A tyrosine on one of the target's strands, flanked by a leucine and an isoleucine on one side and an alanine and a histidine on the other, marks this binding site. The target is a putative ATP-dependent zinc protease domain-containing protein from a Marinimicrobia bacterium, and the binder is a 77-residue minibinder. All structures and binding outcomes here come from computation, and none has been measured.

Target sequence: MDSKQINNIQSITPIGWREWIYLPTYDDFPLKAKVDTGARTSALHATEIIEYDKGNNKWVSFILTQEENSTKIKTRLIEHKKIINSFGDTEIRPLIKLKIRLGKISWKTKVTLTTRNKMTYPMLLGRNSLLRKHLIYAHKSYLAGRMKNHNQ

Starting binder: MTLEEYKELLAKYNATYLVPTVVKDEEDSEVGYIFSFIIGGDLAVVVVLDDDGEPADSVDEEEIKEVLELVLEYLEQ

Folding the sequences together gives this model.
Amino acid sequence: MDSKQINNIQSITPIGWREWIYLPTYDDFPLKAKVDTGARTSALHATEIIEYDKGNNKWVSFILTQEENSTKIKTRLIEHKKIINSFGDTEIRPLIKLKIRLGKISWKTKVTLTTRNKMTYPMLLGRNSLLRKHLIYAHKSYLAGRMKNHNQ
Amino acid sequence: MTLEEYKELLAKYNATYLVPTVVKDEEDSEVGYIFSFIIGGDLAVVVVLDDDGEPADSVDEEEIKEVLELVLEYLEQ
């Protein structure tokens, strides 16, 4: 009841075509994200992707890099997902679930891991990761806030 | 308030509402709507997923008004 009510009455959250996203589970590791309403499933550029067994479950280890900063993540592997790009080519990608924060709101979303893009934007936010009330501006940037300077 | 009255109020904030697009994903059974606006000369969209509703070729007027009201409240801040 409460979560459904909250989702149905949430106010509009304006965001630009690019935003800073944070990973609360991993010490708020910052990622530049590009919002892409033409993409169904979110993608995360990762390197050193290694799948392994831990107990009775499949897991994946990978490295995320944002500019000069990197973090190594280990999390549950949900499945492998077939992704068809705009040229009709197919790719099989690991699918994980990741908690993300944009502005003041955090939520869990499914994300594929890919090595094909060296991107200024390591995170691509597809329709599956957009909240119901996001207002996405095609020509605005970082409306939910800019990355804090950690070099104090 | 009527739909046309909402559109007139949006125009005061240099915002124009465009016809919504129904997004249908047969492989995952996800259904959604993309509400498009021109706000201050910039394209802006609201994506609404409707996992609980039945798919339709169009959005009924009350659902449109609900989205317009939310956008108007944002613009009035």
């Amino acid at each position: 009841m409460d979560s459904k009510q909250i989702n149905n009455i949430q106010s509009i959250t304006p965001i630009g075509w690019r935003e800073w996203i944070y990973l609360p589970t991993y010490d708020d590791f910052p990622l530049k994200a590009k919002v892409d309403t033409g993409a169904r499933t979110s993608a995360l550029h990762a390197t050193e992707i290694i799948e392994y067994d831990k107990g009775n479950n499949k897991w994946v280890s990978f490295i995320l890099t944002q500019e000069e900063n990197s973090t190594k993540i280990k999390t549950r592997l949900i499945e492998h997902k077939k992704i068809i790009n705009s040229f009709g080519d197919t790719e099989i990608r690991p699918l994980i679930k990741l908690k993300i924060r944009l502005g003041k709101i955090s939520w869990k979303t499914k994300v594929t891991l890919t090595t094909r893009n060296k991107m200024t934007y390591p995170m691509l936010l597809g329709r599956n990761s957009l909240l119901r009330k996001h207002l996405i501006y095609a020509h605005k940037s970082y409306l939910a806030g800019r990355m804090k300077n950690h070099n104090q | 308030m009527t739909l046309e009255e909402y559109k007139e109020l949006l125009a005061k904030y240099n915002a124009t509402y465009l016809v919504p697009t129904v997004v249908k994903d047969e492989e995952d059974s996800e259904v959604g709507y993309i509400f498009s606006f021109i706000i201050g000369g910039d394209l802006a969209v609201v994506v609404v997923l409707d996992d609980d509703g039945e798919p339709a070729d169009s959005v009924d007027e009350e659902e449109i008004k609900e989205v317009l009201e939310l956008v108007l409240e944002y613009l009035e801040q």

The binder's fourth strand pairs with the target's backbone at I136 and A138, beside that tyrosine, Y137. Its second helix covers the target's I12 and P14, and an acidic loop reaches toward R40. Mutations always refer to the binder, and each design is built on the current lead, the best design so far.

We begin with V23K, in the second strand, where the valine only grazes the target's R127. At first pass, the mutation is predicted to help binding. K23 rests against the target's T37 and the binder settles differently: its E63 gains a salt bridge to R132, while its D25 loses one to R40. The benefit may come from this repositioning as much as from the lysine's own contact. This design becomes the lead.

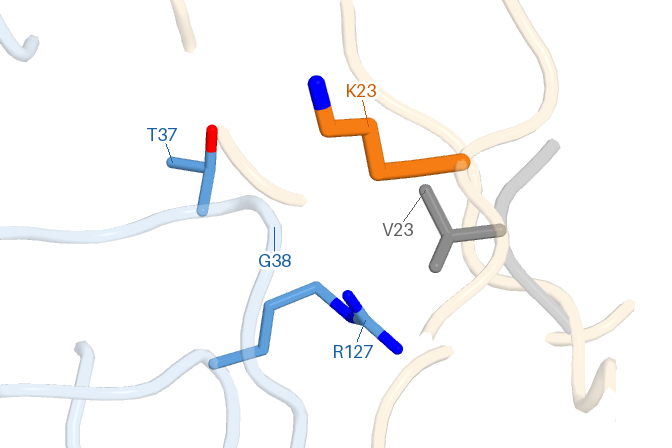
V23K near the target's T37 and R127, with the old binder overlaid on the new pose, the old side chain gray, the new one orange and target residues blue. Throughout, dashed lines are the polar contacts of just the one model drawn; the discussion ignores those that don't recur across predictions.

Next is V45Q+L70R+Y74H. V45, in the fourth strand, pairs with and touches the target's I136. In the second helix, L70 contacts Q10, I12 and K133, while Y74 covers I12, P14 and L135 and hydrogen-bonds to Y137. The substitutions greatly enhance predicted affinity. Q45 keeps the backbone pairing and adds a hydrogen bond to T37, R70 bonds to the backbone of Q10, and H74 stays on I12 and P14. The new polar contacts plausibly help, though this design cannot apportion credit. All three mutations are carried forward.

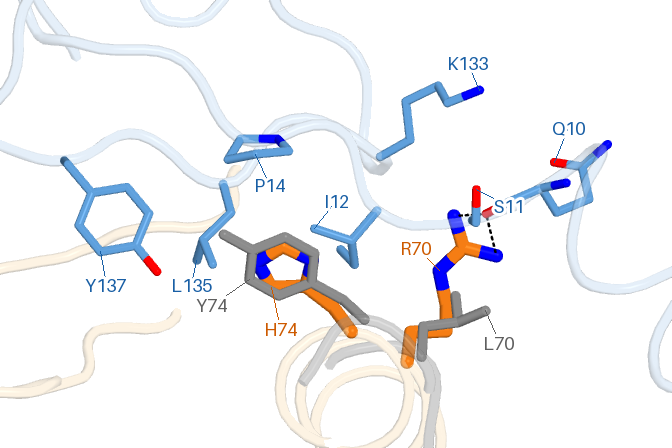
L70R and Y74H with the target's Q10, I12, P14 and Y137.

D28G removes a loop aspartate that forms salt bridges with the target's R40 and K81. The mutant looks like a large step backward in the model. Glycine makes no lasting contact, so the likely cost is lost charge pairing, perhaps along with a floppier loop.

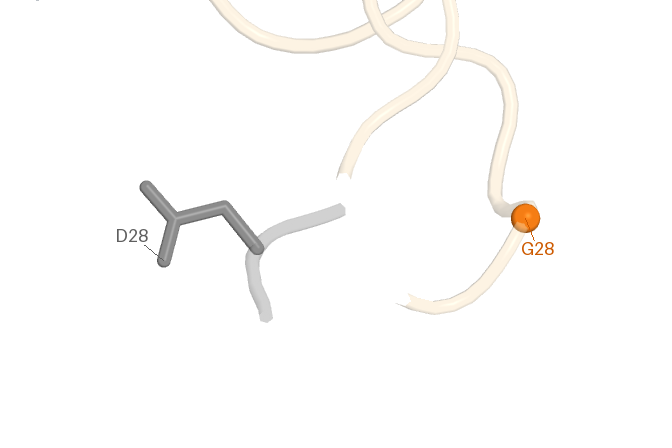
D28G, with the old binder overlaid on the new pose and no target residue near enough to draw.

E63M replaces the second-helix glutamate paired with the target's R132. Against the current lead, it is computed to be worse. Methionine has a similar reach but no charge, and it finds no stable partner, suggesting that the salt bridge is what makes this position useful.

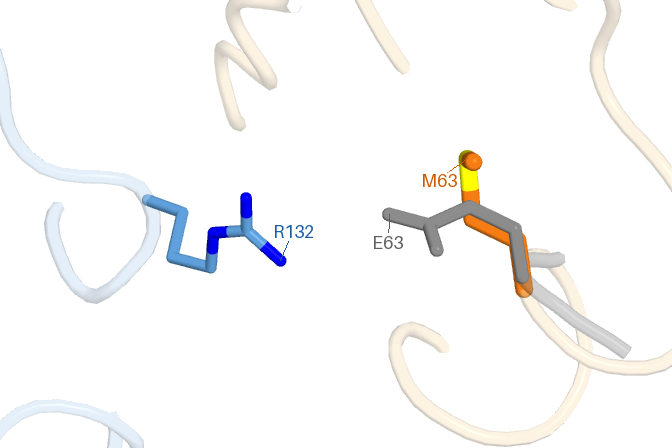
E63M beside the target's R132.

R70L restores the original leucine in place of an arginine that touches the target's Q10 and I12 and bonds to the Q10 backbone. According to the prediction, this variant binds less well than the lead. Leucine contacts Q10, I12 and K133 but cannot supply the hydrogen bond. This reversal supports giving R70 some credit for the earlier triple mutant's gain.

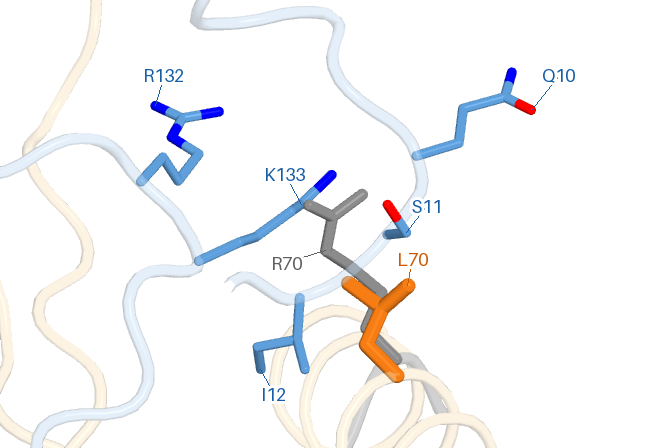
R70L with the target's Q10, I12 and K133.

D42F changes a fourth-strand aspartate that lies against the target's Y137 and hydrogen-bonds to both the side chain and backbone of H139. A quick look at the prediction suggests it badly hurts binding. The model cannot place the binder reliably, so there are no new contacts to read. A bulky ring presumably cannot stand in for a small hydrogen-bond acceptor.

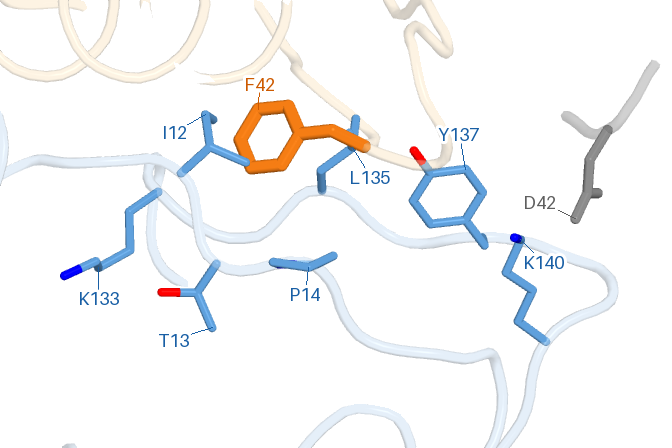
D42F overlaid on the earlier design's pose, with the target's P14, L135, Y137 and K140.

D25E+A44I+H74L alters three regions. In the lead, the loop's D25 pairs with the target's R40, the fourth strand's A44 nestles against L135 and Y137, and H74 covers I12 and P14. These substitutions sharply reduce predicted affinity. The binder moves: E25 makes a backbone bond with S86, I44 keeps the alanine's partners, and L74 touches L135 instead. The D28 salt bridge to R40 and the D42 bond to the H139 backbone disappear. These losses may explain the drop, but no single mutation can be blamed.

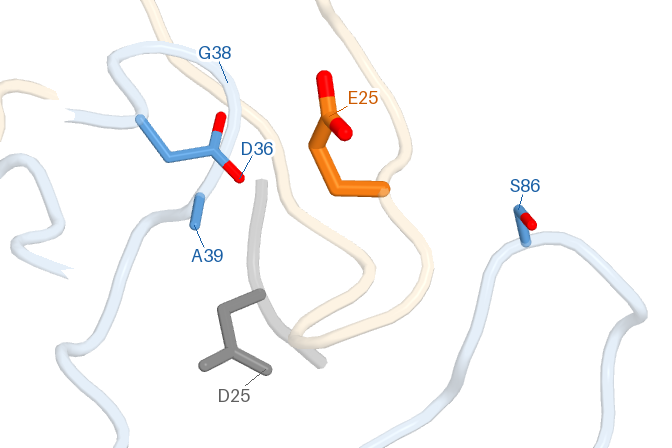
D25E with the target's D36, G38, A39 and S86, the old binder overlaid on the new pose.

Q45F replaces the glutamine that hydrogen-bonds to the target's T37 and pairs with the I136 backbone. Frankly, the modelled mutant looks like a major setback. Phenylalanine preserves the pairing and leans on I136, but the T37 bond is gone, as is a salt bridge from the binder's E66 to R132. Hydrophobic contact seems a poor substitute for a polar partner here.

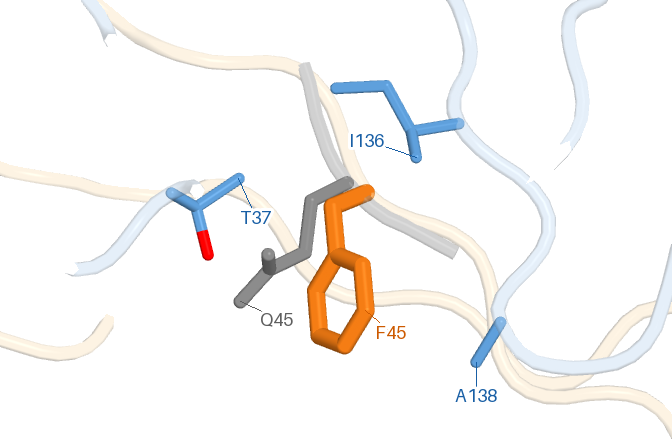
Q45F with the target's T37, I136 and A138.

A44I+Q45K+R70M changes the alanine against the target's L135 and Y137, the glutamine bonded to T37 and the arginine bonded to Q10. Compared with the lead, the predicted result is far worse. No trustworthy arrangement of the complex emerges. Crowding at position 44 and lost hydrogen bonds are both possible causes, and they cannot be separated.

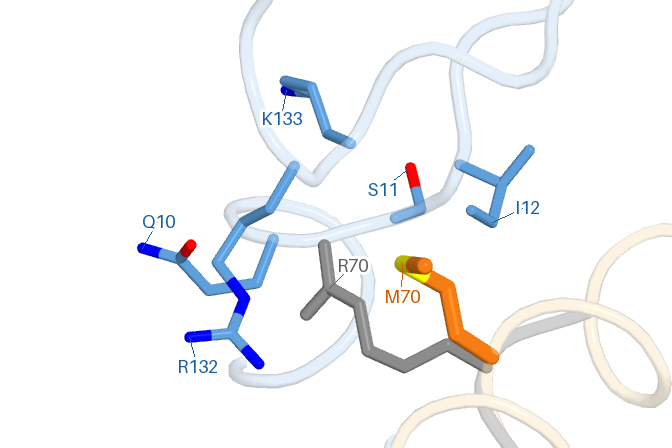
R70M overlaid on the earlier design's pose, with the target's Q10, I12 and K133.

In E27S+A44M+L49D, the loop's E27 only brushes the target's K82 and I84, A44 meets L135 and Y137, and L49, in the fourth strand, contacts R127 and N128. The variant is predicted to bind much less well than the lead. Its placement is again uncertain. Every design that enlarges A44 has fared poorly, hinting at limited room, although each carries other mutations too.

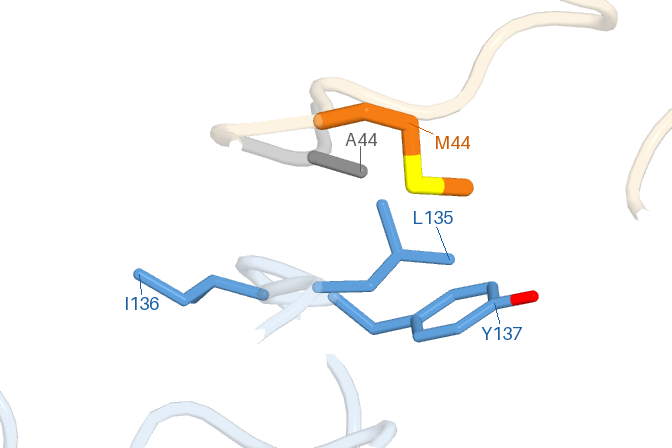
A44M with the target's L135, I136 and Y137.

L43E changes a fourth-strand leucine that both pairs with the backbone of the target's A138 and touches that residue. On first inspection, the computed binding suffers greatly. Glutamate retains the backbone bond but loses the packing. Even where strands pair, the side chain matters, and a charge probably suits this small nonpolar neighbor poorly.

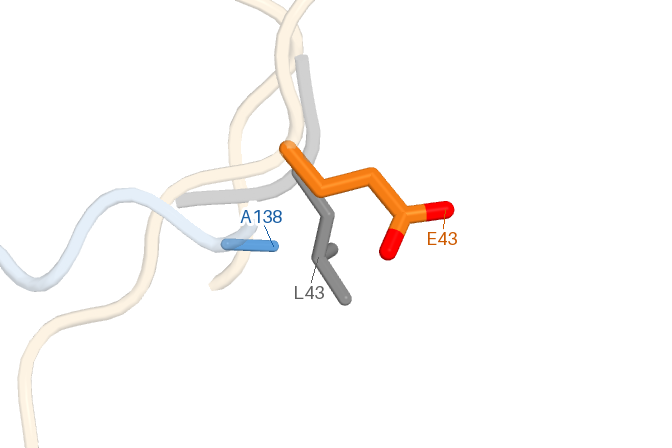
L43E beside the target's A138.

R70W returns to the arginine beside the target's Q10 and I12. The substitution is expected to reduce affinity substantially. Tryptophan contacts I12, R132 and K133 but gives up Q10. Together with the leucine result, this suggests that a flexible, hydrogen-bonding side chain serves better here than hydrophobic bulk.

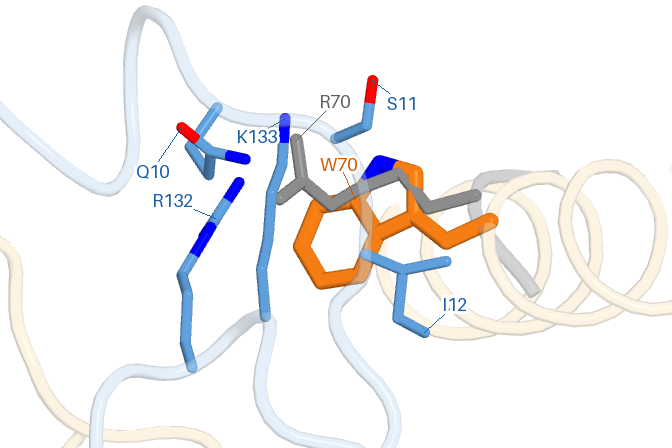
R70W with the target's Q10, I12, R132 and K133.

L43R+Q45L+E73L replaces the leucine against the target's A138, the glutamine bonded to T37 and a second-helix glutamate with no regular partner. In the model, this mutant looks like a long step back. L73 finds the target's I9 and the backbone pairing survives, but R43 loses the packing against A138 and L45 cannot bond to T37. Both losses echo the single mutants at those positions and probably outweigh the new contact.

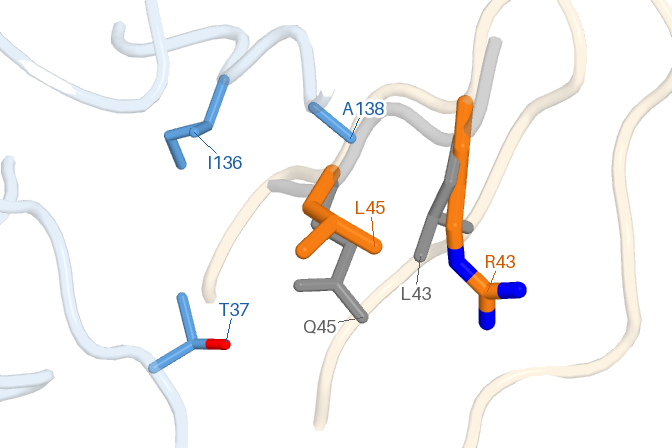
Q45L and L43R with the target's T37, I136 and A138.

G32Q adds a side chain in the third strand, where glycine has no sustained contact with the target. Set against the lead, the design is predicted to be better. Q32 lies against R40 and R127, hydrogen-bonding to the backbone of the former and to the latter's side chain. Bridging these arginines appears to outweigh the costs: the binder's R70 loses its Q10 backbone bond, and its K23 sits near the like-charged R127. This design becomes the lead.

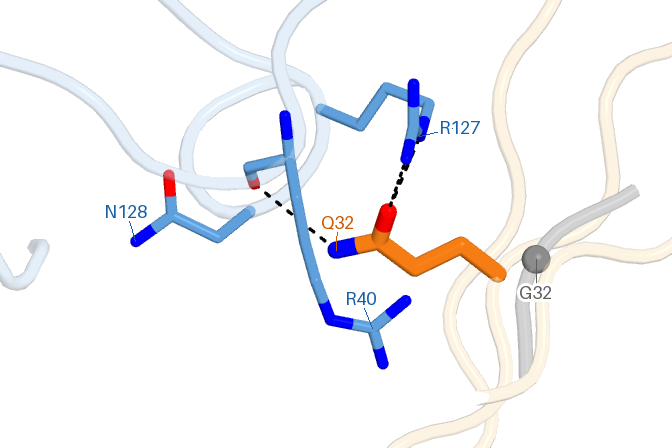
G32Q with the target's R40, R127 and N128.

Y17D+L43K+L49K changes a first-strand tyrosine that does not engage the target, the leucine against A138 and the leucine against N128. The prediction has this variant binding far more weakly than the lead. D17 remains unengaged, and K49 bonds to the backbones of R127 and L130. However, K43 loses the packing against A138, and the binder's Q32, V46 and V47 each give up contact. Lost packing is a plausible cause, though the mutations share the blame.

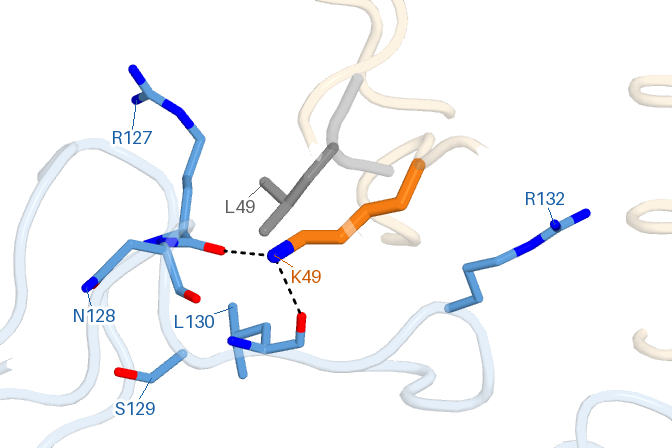
L49K with the target's R127, N128, L130 and R132.

K7E+L43K+E69S pairs a change at the leucine against the target's A138 with changes at two helix residues that make no persistent target contact. A first look suggests a severe loss of predicted binding. The model finds no dependable way to seat the binder. L43K is the natural suspect, given the other charged replacements there, but it is not tested alone.

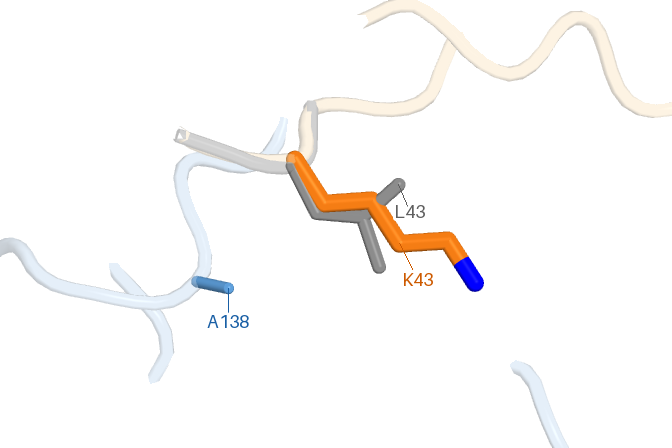
L43K beside the target's A138.

D28G is now tried with Q32 present, in a lead where D28 still forms a salt bridge with the target's R40. The substitution again greatly reduces predicted affinity. G28 loses contact and the binder slides, with its E27 taking over the salt bridge and its Q32 no longer lying against R40. A neighboring acid apparently cannot replace one in the original position.

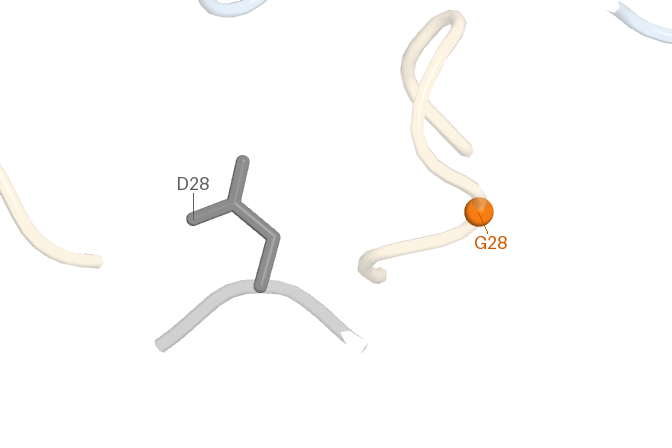
D28G, with the old binder overlaid on the new pose and no target residue within drawing range.

The best design overall is V23K+G32Q+V45Q+L70R+Y74H. It is predicted to bind far better than the starting binder, and its interface is modelled with confidence.

Final binder: MTLEEYKELLAKYNATYLVPTVKKDEEDSEVQYIFSFIIGGDLAQVVVLDDDGEPADSVDEEEIKEVLERVLEHLEQ

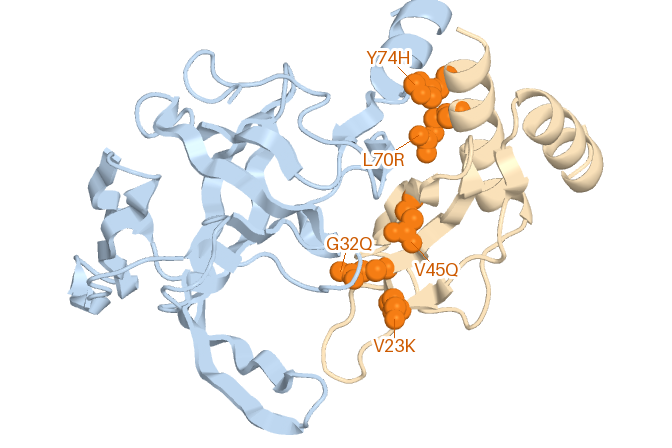
The final complex, with the target pale blue, the binder pale orange and side chains that differ from the start as orange spheres.

For this target, the predictions favor a binder strand paired with I136 and A138 and carrying well-matched side chains. Keep a small acceptor, D42, for the target's H139, a nonpolar L43 against A138, probably a small residue at 44 against L135 and Y137, and a polar Q45 for T37. The binder's V46 through L49 extend the packing toward the target's R127, L130 and R132.

Around that strand, the predictions favor meeting the target's arginines with acids and amides: D28 for R40, E63 and E66 for R132, and Q32 between R40 and R127. Keep K23, though its benefit may be indirect. On the helix, H74 covers the target's I12 and P14, while R70 touches Q10 and I12 and, in the final design, bonds to the R132 backbone. The modelled results argue against charges at binder position 43, hydrophobic replacements at 42, 45, 63 or 70, and removing the acid at 28.